# Shaping a nanobody against MutS

The target is the bacterial DNA mismatch repair protein MutS.

Target sequence: MNDRDFEPANPPEEEESLSEPIELPLEDVLDLHAFSPKEVRDLVEDYLQQAYEAGFTQVRIIHGKGKGVQRAMVHAVLAKSPYVRAVETAPVDWGGWGATVVYLKGRGEEK

Starting nanobody, numbered sequentially along the chain: QVQLVESGGGLVQPGRSLRLSCAASGYTFGGYMNAWYRQAPGKQRELVASISRKGKAYYADSVKGRFTISRDNGKNTVYLQMNSLKPEDTAVYYCNVPLSGYWGQGTQVTVSS

The predicted pose of the binder on its target:
Amino acid sequence: MNDRDFEPANPPEEEESLSEPIELPLEDVLDLHAFSPKEVRDLVEDYLQQAYEAGFTQVRIIHGKGKGVQRAMVHAVLAKSPYVRAVETAPVDWGGWGATVVYLKGRGEEK
Amino acid sequence: QVQLVESGGGLVQPGRSLRLSCAASGYTFGGYMNAWYRQAPGKQRELVASISRKGKAYYADSVKGRFTISRDNGKNTVYLQMNSLKPEDTAVYYCNVPLSGYWGQGTQVTVSS
């Protein structure tokens, strides 16, 4: 029951999966739309570092569609990040213009 | 196997406090961020607070100044101190280890006069 409350996709809870590189799931997202821009920069930086060190190849950041202030802040952090290989606007069913998909570099290549 | 177990929810009057706990087992705690989410009836789950590996805390605007996230790595436990509770804080609260896919079962918090 608990896994089905998380629409659309909720990652399975498997104890051994943490010992392997995690390429999925994309639904493990950082949703910042309710956070002030001041906190967004540091939070995104911490999140990207954790994702990079844990071996993630991509993550999704929800910043919202509103005034674009958070989107601009998030994209500025991503542009300067040593962990980021590429960014794209999310597909419509993943938030569209209100979210950004981030592709990360491989661990151990660039610190 | 990894488990996250929330506790500390309940029914309280507006203006009161609750402290939620999230106990982790089955892996080494402290190498990851920790987060609290909540989901009110008919609403999408929203991030409420997170704490970085270095202990820096982040809060949604609606709870900033009222809620405090903290972590005790020695006990593999994350806490959410919720002060000055309001009816709009009514929700099921979940703890989560971001990027890991691990979620708790949730604990109900109901704020009603």

Every structure here, and the effect of every sequence change, comes from computational prediction rather than measurement.

## CDR2 and CDR3 at the target surface

The first variant is Y27→F/S50→K/G101→S. The binder's S50 grazes target L43, while its Y27 and G101 have no consistent contact. Does this combination sacrifice binding strength?

Result: Yes, predicted strength drops, so the starting sequence remains the working design. The variant has no reliable pose. A lysine may sit badly beside a hydrophobic leucine, but the three effects cannot be separated.

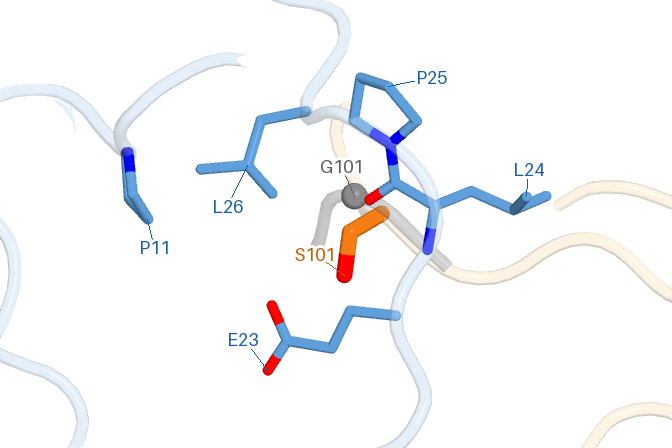
G101→S near target P11, L24, P25 and L26, with the old side chain in gray, the new one in orange and target residues in blue. Dashes in these pictures mark polar contacts in a single prediction; the text goes by what most predictions agree on, which may be fewer bonds.

S50→G removes the small CDR2 side chain that brushes target L43. What does that mean for binding?

Result: Essentially no predicted effect, and serine stays. The pose shifts and glycine finds no lasting partner, suggesting that serine's light touch contributes little.

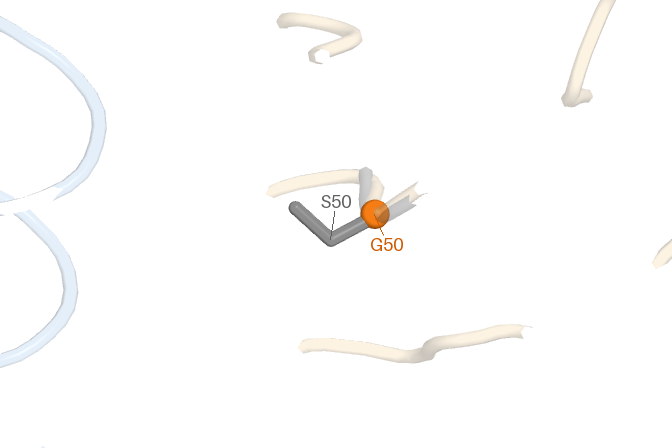
S50→G, with the earlier binder superimposed on the new pose.

The binder's K56 rests against target D42 and forms a salt bridge with it, while the backbone of binder P98 hydrogen-bonds to target Q50. If the working design acquires K56→L/P98→A, which way does binding move?

Result: Downward, the prediction says, and the pair is dropped. No dependable pose emerges. Leucine cannot form a salt bridge, a plausible cause, though the alanine may also matter.

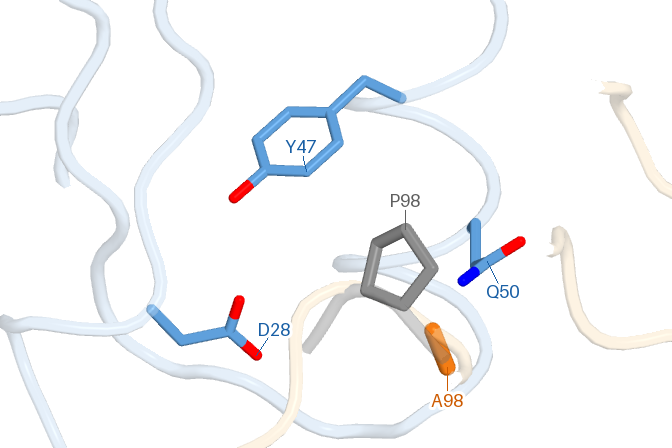
P98→A overlaid on the earlier pose, beside target D28, Y47 and Q50.

Next comes Y58→E/L99→R/S100→V. Binder Y58 lies against target D42 and L43, hydrogen-bonding to D46 and the D42 backbone. Binder L99 nestles among target D28, Y47, Q50, A51 and F56, its backbone bonding to D28, which binder S100 skims. Would these substitutions help or hurt?

Result: Hurt, as modelled, so none is kept. The variant cannot be placed with confidence. Glutamate near the target's acidic residues and arginine in a largely hydrophobic patch are both reasonable suspects.

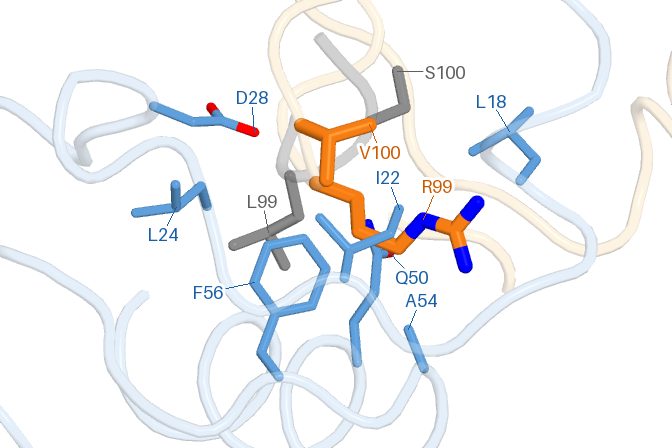
L99→R/S100→V overlaid on the earlier pose, near target L24, D28, Q50 and F56.

P98→N replaces the rigid CDR3 proline whose backbone bonds to target Q50. Does it cost binding strength?

Result: No, predicted strength is about the same, and proline stays. The binder adopts a different pose, with its N98 only brushing target L26 and Q50. Proline itself appears dispensable.

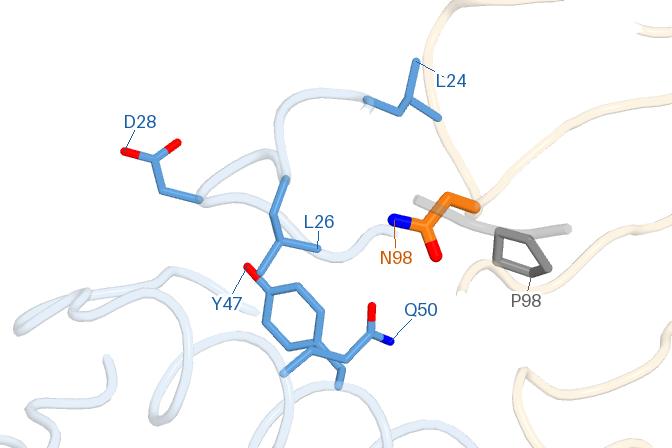
P98→N among target L26, D28, Y47 and Q50.

K56→N puts a shorter, neutral side chain in place of the lysine paired with target D42. What happens to binding?

Result: It is predicted to weaken, so lysine stays. No trustworthy pose is found. Because this substitution comes alone, it points to the importance of lysine's charge, its reach, or both.

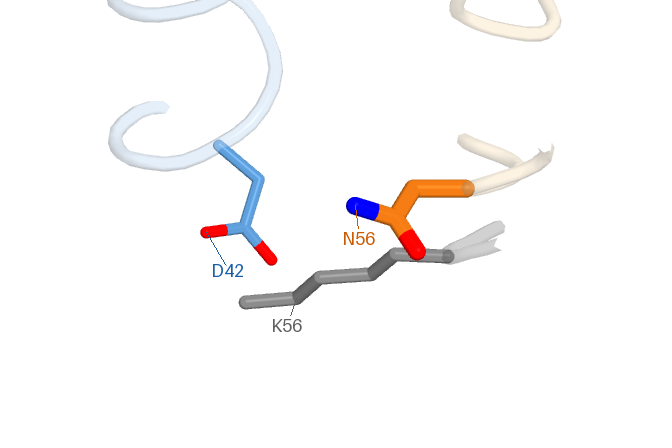
K56→N beside target D42.

Binder R53 forms a salt bridge with target E53, binder Y58 engages target D42, L43 and D46, and binder G101 has no regular partner. Suppose the working design takes on R53→L/Y58→R/G101→R: where does binding go?

Result: Downward in the prediction, and the set is discarded. There is no reliable pose to inspect. Giving up both a salt bridge and the tyrosine's contacts may be responsible, and added arginines seem not to compensate, even on an acidic surface.

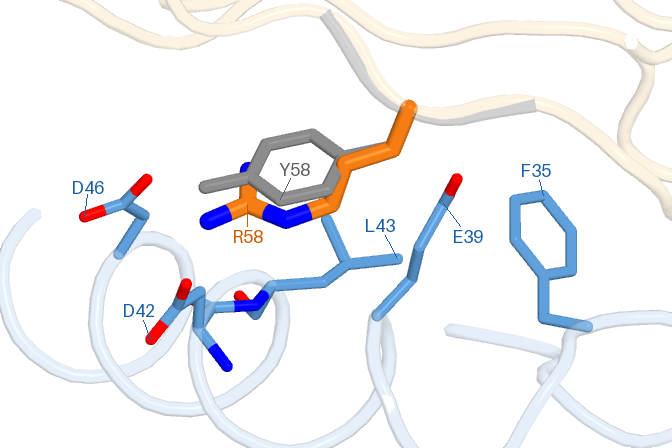
Y58→R overlaid on the earlier pose, near target E39, D42, L43 and D46.

L99→W enlarges the CDR3 residue seated among target D28, Y47, Q50, A51 and F56. Would the bigger side chain help or hurt?

Result: Neither, really, by prediction, so leucine stays. In a different pose, the tryptophan leans on target L30 and Y47 and makes a backbone-to-backbone hydrogen bond with target E27. It seems to trade one set of contacts for another of similar worth.

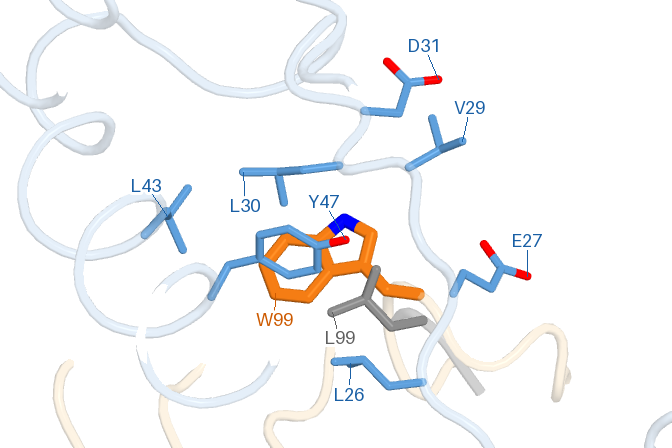
L99→W near target E27, L30 and Y47, with the earlier binder superimposed on the new pose.

## CDR1 and its neighbours along the target helix

Binder Y32 rests on target Q50, and binder K56 pairs with target D42. Does Y32→R/K56→E sacrifice binding strength?

Result: Yes, modelled strength falls, and both are dropped. The variant lacks a convincing pose. Reversing the charge opposite target D42 probably turns attraction into repulsion, although the arginine's share is unknown.

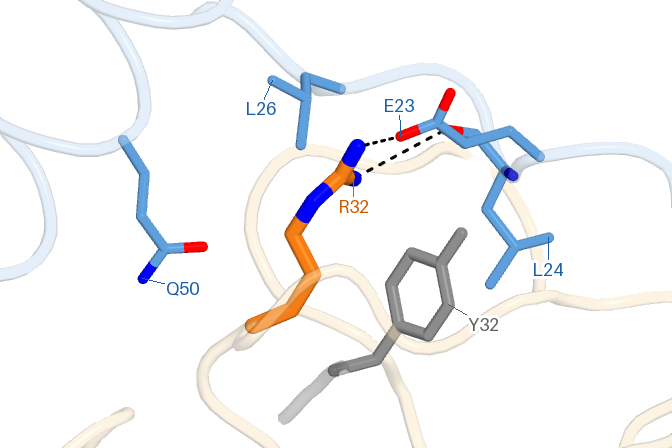
Y32→R near target E23, L24, L26 and Q50.

F29→L shrinks a CDR1 residue that has no consistent contact with the target. How does binding respond?

Result: Predicted binding improves, and F29→L joins the working design. The leucine has no steady partner either, but the pose shifts, and binder M33 gains packing against target L43 while losing it against Q50. The contacts do not explain the gain, which may be an indirect effect of loop shape.

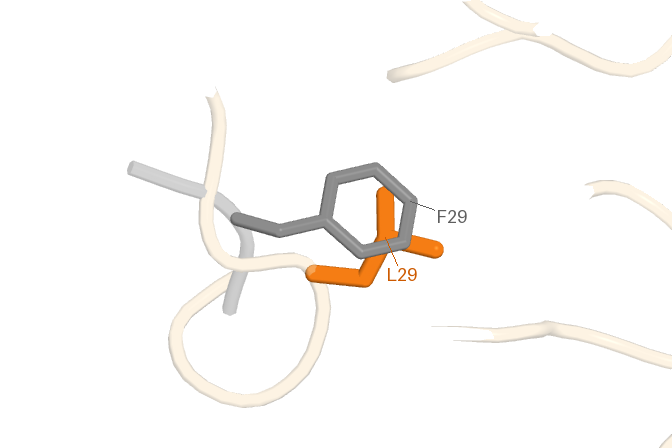
F29→L, with no target residue near enough to show.

Binder M33 now lies against target L43, D46 and Y47, with a backbone hydrogen bond to Q50. Binder S50 still grazes target L43. With M33→L/S50→V, which direction would binding move?

Result: Sharply upward in the prediction, and both are carried forward. Binder L33 presses on target Y47 and Q50 and keeps the backbone bond, while binder V50 packs against target L43. The gain comes despite the loss of binder S52's packing on target D46 and of backbone bonds from binder Y59 and L99 to target E39 and D28, respectively. A closer hydrophobic fit to the helix is the likely reason, though neither substitution can take sole credit.

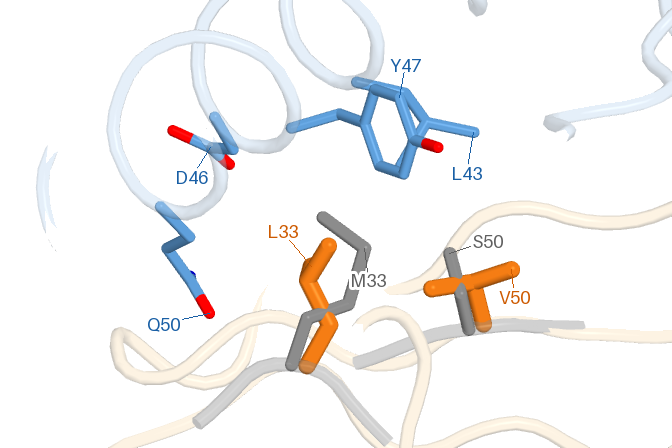
M33→L/S50→V facing target L43, D46, Y47 and Q50.

In the working design, Y58 contacts target E39, D42 and L43 and hydrogen-bonds to D46. Binder Y32 only skims target Q50, and binder P98 no longer has a steady contact. Would Y32→H/Y58→N/P98→L help or hurt?

Result: Help, as modelled, and all three enter the working design. Binder N58 hydrogen-bonds to both the side chain and backbone of target E39 and still touches L43. Binder H32 skims target Q50, and binder L98 lightly meets target L30, Y47 and Q50. Elsewhere, binder K56 regains packing on target D42, and binder Y59 recovers its backbone bond to target E39. That polar network may underlie the gain, but the substitutions are not tested separately.

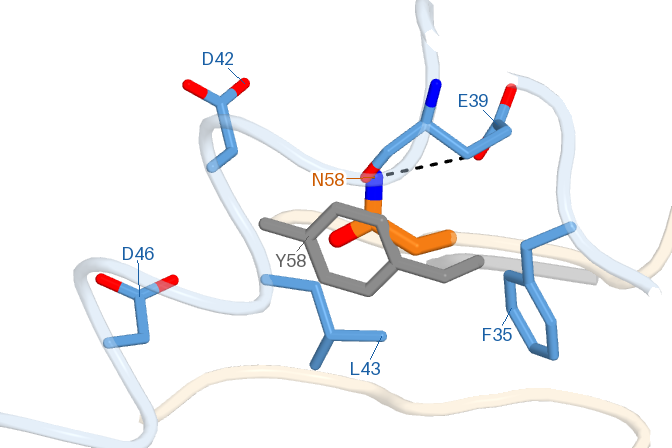
Y58→N among target F35, E39, D42, L43 and D46.

## The loops around target D46, Y47 and Q50

L98→W puts a large aromatic group where the binder's leucine lightly touches target L30, Y47 and Q50. Does it give up binding strength?

Result: Yes, predicted strength falls steeply, and leucine stays. The tryptophan packs against target L30, L43, D46 and Y47 and makes a backbone bond to Q50. The pose shifts, bringing binder Y37 and R45 onto target P25 and letting binder R53 bond to target Q50. However, binder L33 loses its packing on target Y47, binder N58 its bond to the target E39 backbone, and binder L99 its packing on target D28. The bulky ring probably displaces interactions worth more than those it adds.

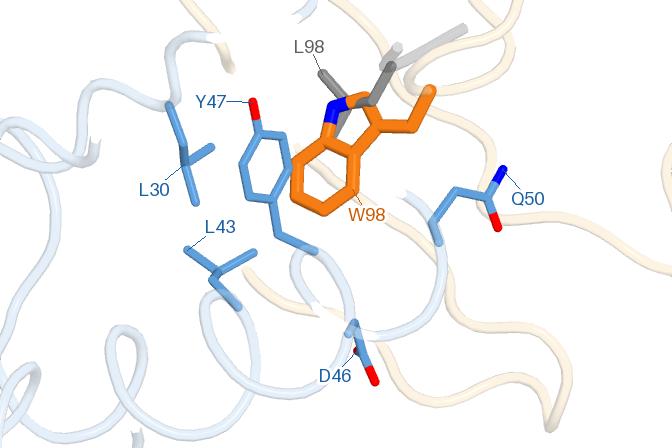
L98→W among target L30, L43, D46, Y47 and Q50.

S52→N lengthens a CDR2 side chain that just reaches target D46. What does it do for binding?

Result: Little or nothing, by prediction, so serine stays. Asparagine both touches and hydrogen-bonds to target D46. The new bond may only repay the cost of taking these polar groups away from water.

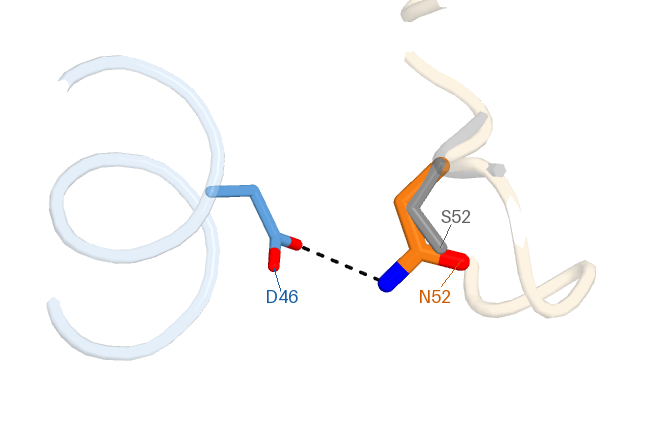
S52→N beside target D46.

Binder K56 holds its salt bridge to target D42, and binder L99 sits among target D28, Y47, Q50, A51 and F56. If the working design acquires K56→F/L99→H, which way does binding go?

Result: Far downward in the prediction, and neither is kept. No credible pose results. The variant removes a charge pair and puts a polar ring at a mostly hydrophobic site, so it may disturb two anchors at once.

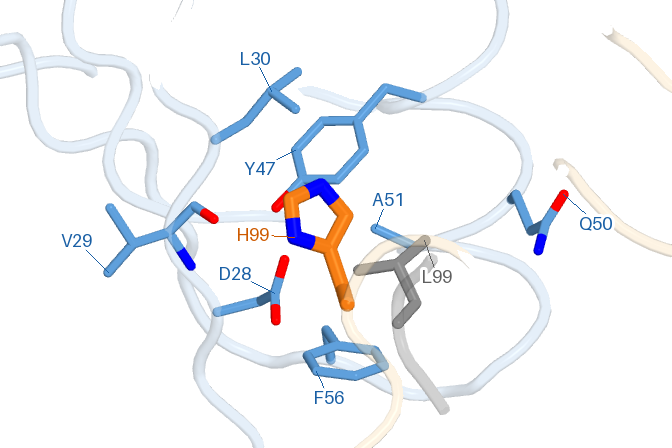
L99→H overlaid on the earlier pose, near target D28, Y47, Q50, A51 and F56.

L99→I keeps the size and hydrophobicity of the residue in that same patch but moves its branch point closer to the backbone. Would that help or hurt?

Result: Hurt, as modelled, so leucine stays. Isoleucine still meets target Y47, Q50, A51 and F56 but no longer packs against D28. In this pose, shape seems to matter as well as hydrophobicity.

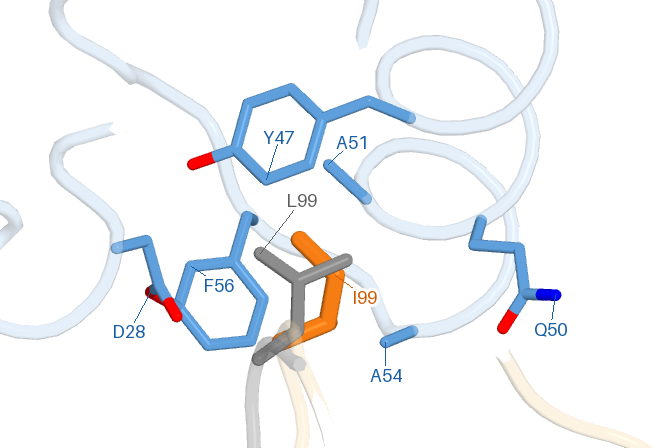
L99→I among target D28, Y47, Q50, A51 and F56.

H32→L/A57→R/L98→A alters light contacts: binder H32 with target Q50, binder A57 with target E39, and binder L98 with target L30, Y47 and Q50. Is binding strength sacrificed?

Result: Yes, predicted strength plunges, and the working design is unchanged. With no reliable pose, the contacts cannot explain so large a drop. These residues may help shape their loops, or arginine may simply not fit.

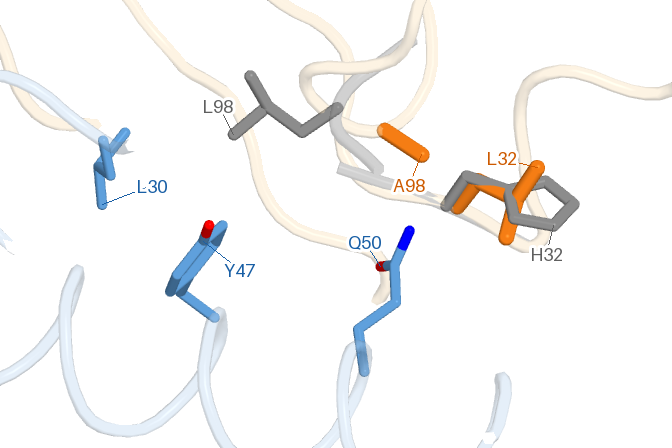
H32→L/L98→A overlaid on the earlier pose, beside target L30, Y47 and Q50.

Binder H32 brushes target Q50, and binder R53 pairs with target E53. Binder L33 now rests on target D46, Y47 and Q50, with a backbone bond to Q50. What does H32→Y/L33→M/R53→P do to binding?

Result: No clear predicted effect, so the set is not adopted. Methionine keeps the packing without the backbone bond, and tyrosine and proline only graze target Q50. The salt bridge is gone, while binder R45 gains a contact with target F6. Neither that bridge nor leucine at binder position 33 seems essential, though opposing effects could be cancelling.

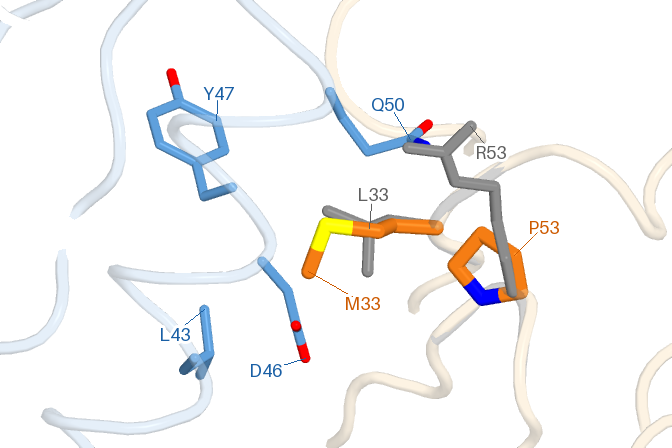
L33→M/R53→P near target L43, D46, Y47 and Q50, with the earlier binder superimposed on the new pose.

## The whole interface

The best design carries F29→L/Y32→H/M33→L/S50→V/Y58→N/P98→L. It is predicted to bind far better than the starting nanobody, and its interface is modelled with confidence.

Final sequence: QVQLVESGGGLVQPGRSLRLSCAASGYTLGGHLNAWYRQAPGKQRELVAVISRKGKANYADSVKGRFTISRDNGKNTVYLQMNSLKPEDTAVYYCNVLLSGYWGQGTQVTVSS

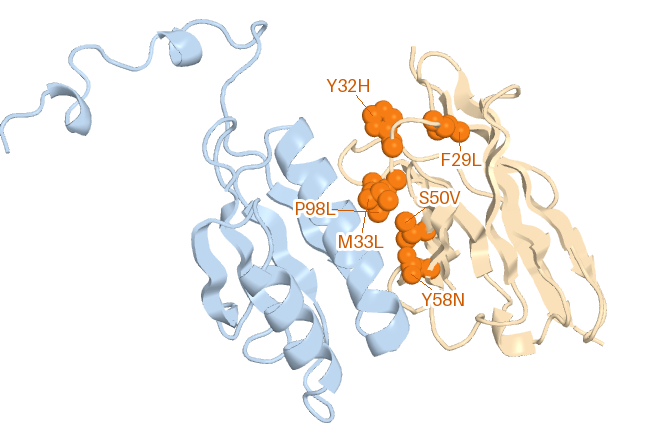
The final complex, with MutS in pale blue, the nanobody in pale orange and the side chains that differ from the start as orange spheres.

The predictions favor a binder that covers the hydrophobic parts of the target helix and offers well-placed partners to its acidic residues. The clearest cases are lysine at binder position 56, paired with target D42, and leucine at 99, against target D28, Y47, Q50, A51 and F56. Tryptophan matches that leucine, but in a different pose.

Moderately sized hydrophobic residues are favored at binder positions 33 and 50: leucine or perhaps methionine over target Y47, and valine over target L43. Asparagine at binder 58, bonding to target E39, and leucine at binder 98 are favored as part of a group, while leucine at binder 29 appears to help indirectly. The framework also takes part, with binder L47, A60 and D61 around target F35 and binder K64 paired with target E39, although no variant tests these positions.

The predictions argue against removing the positive charge at binder 56, or placing isoleucine at 99 or tryptophan at 98. Charged residues at binder 50, 58 and 99 also look unfavorable, though they appear only in combinations. On this surface, extra contacts alone do not ensure better predicted binding, especially when they disturb those already in place.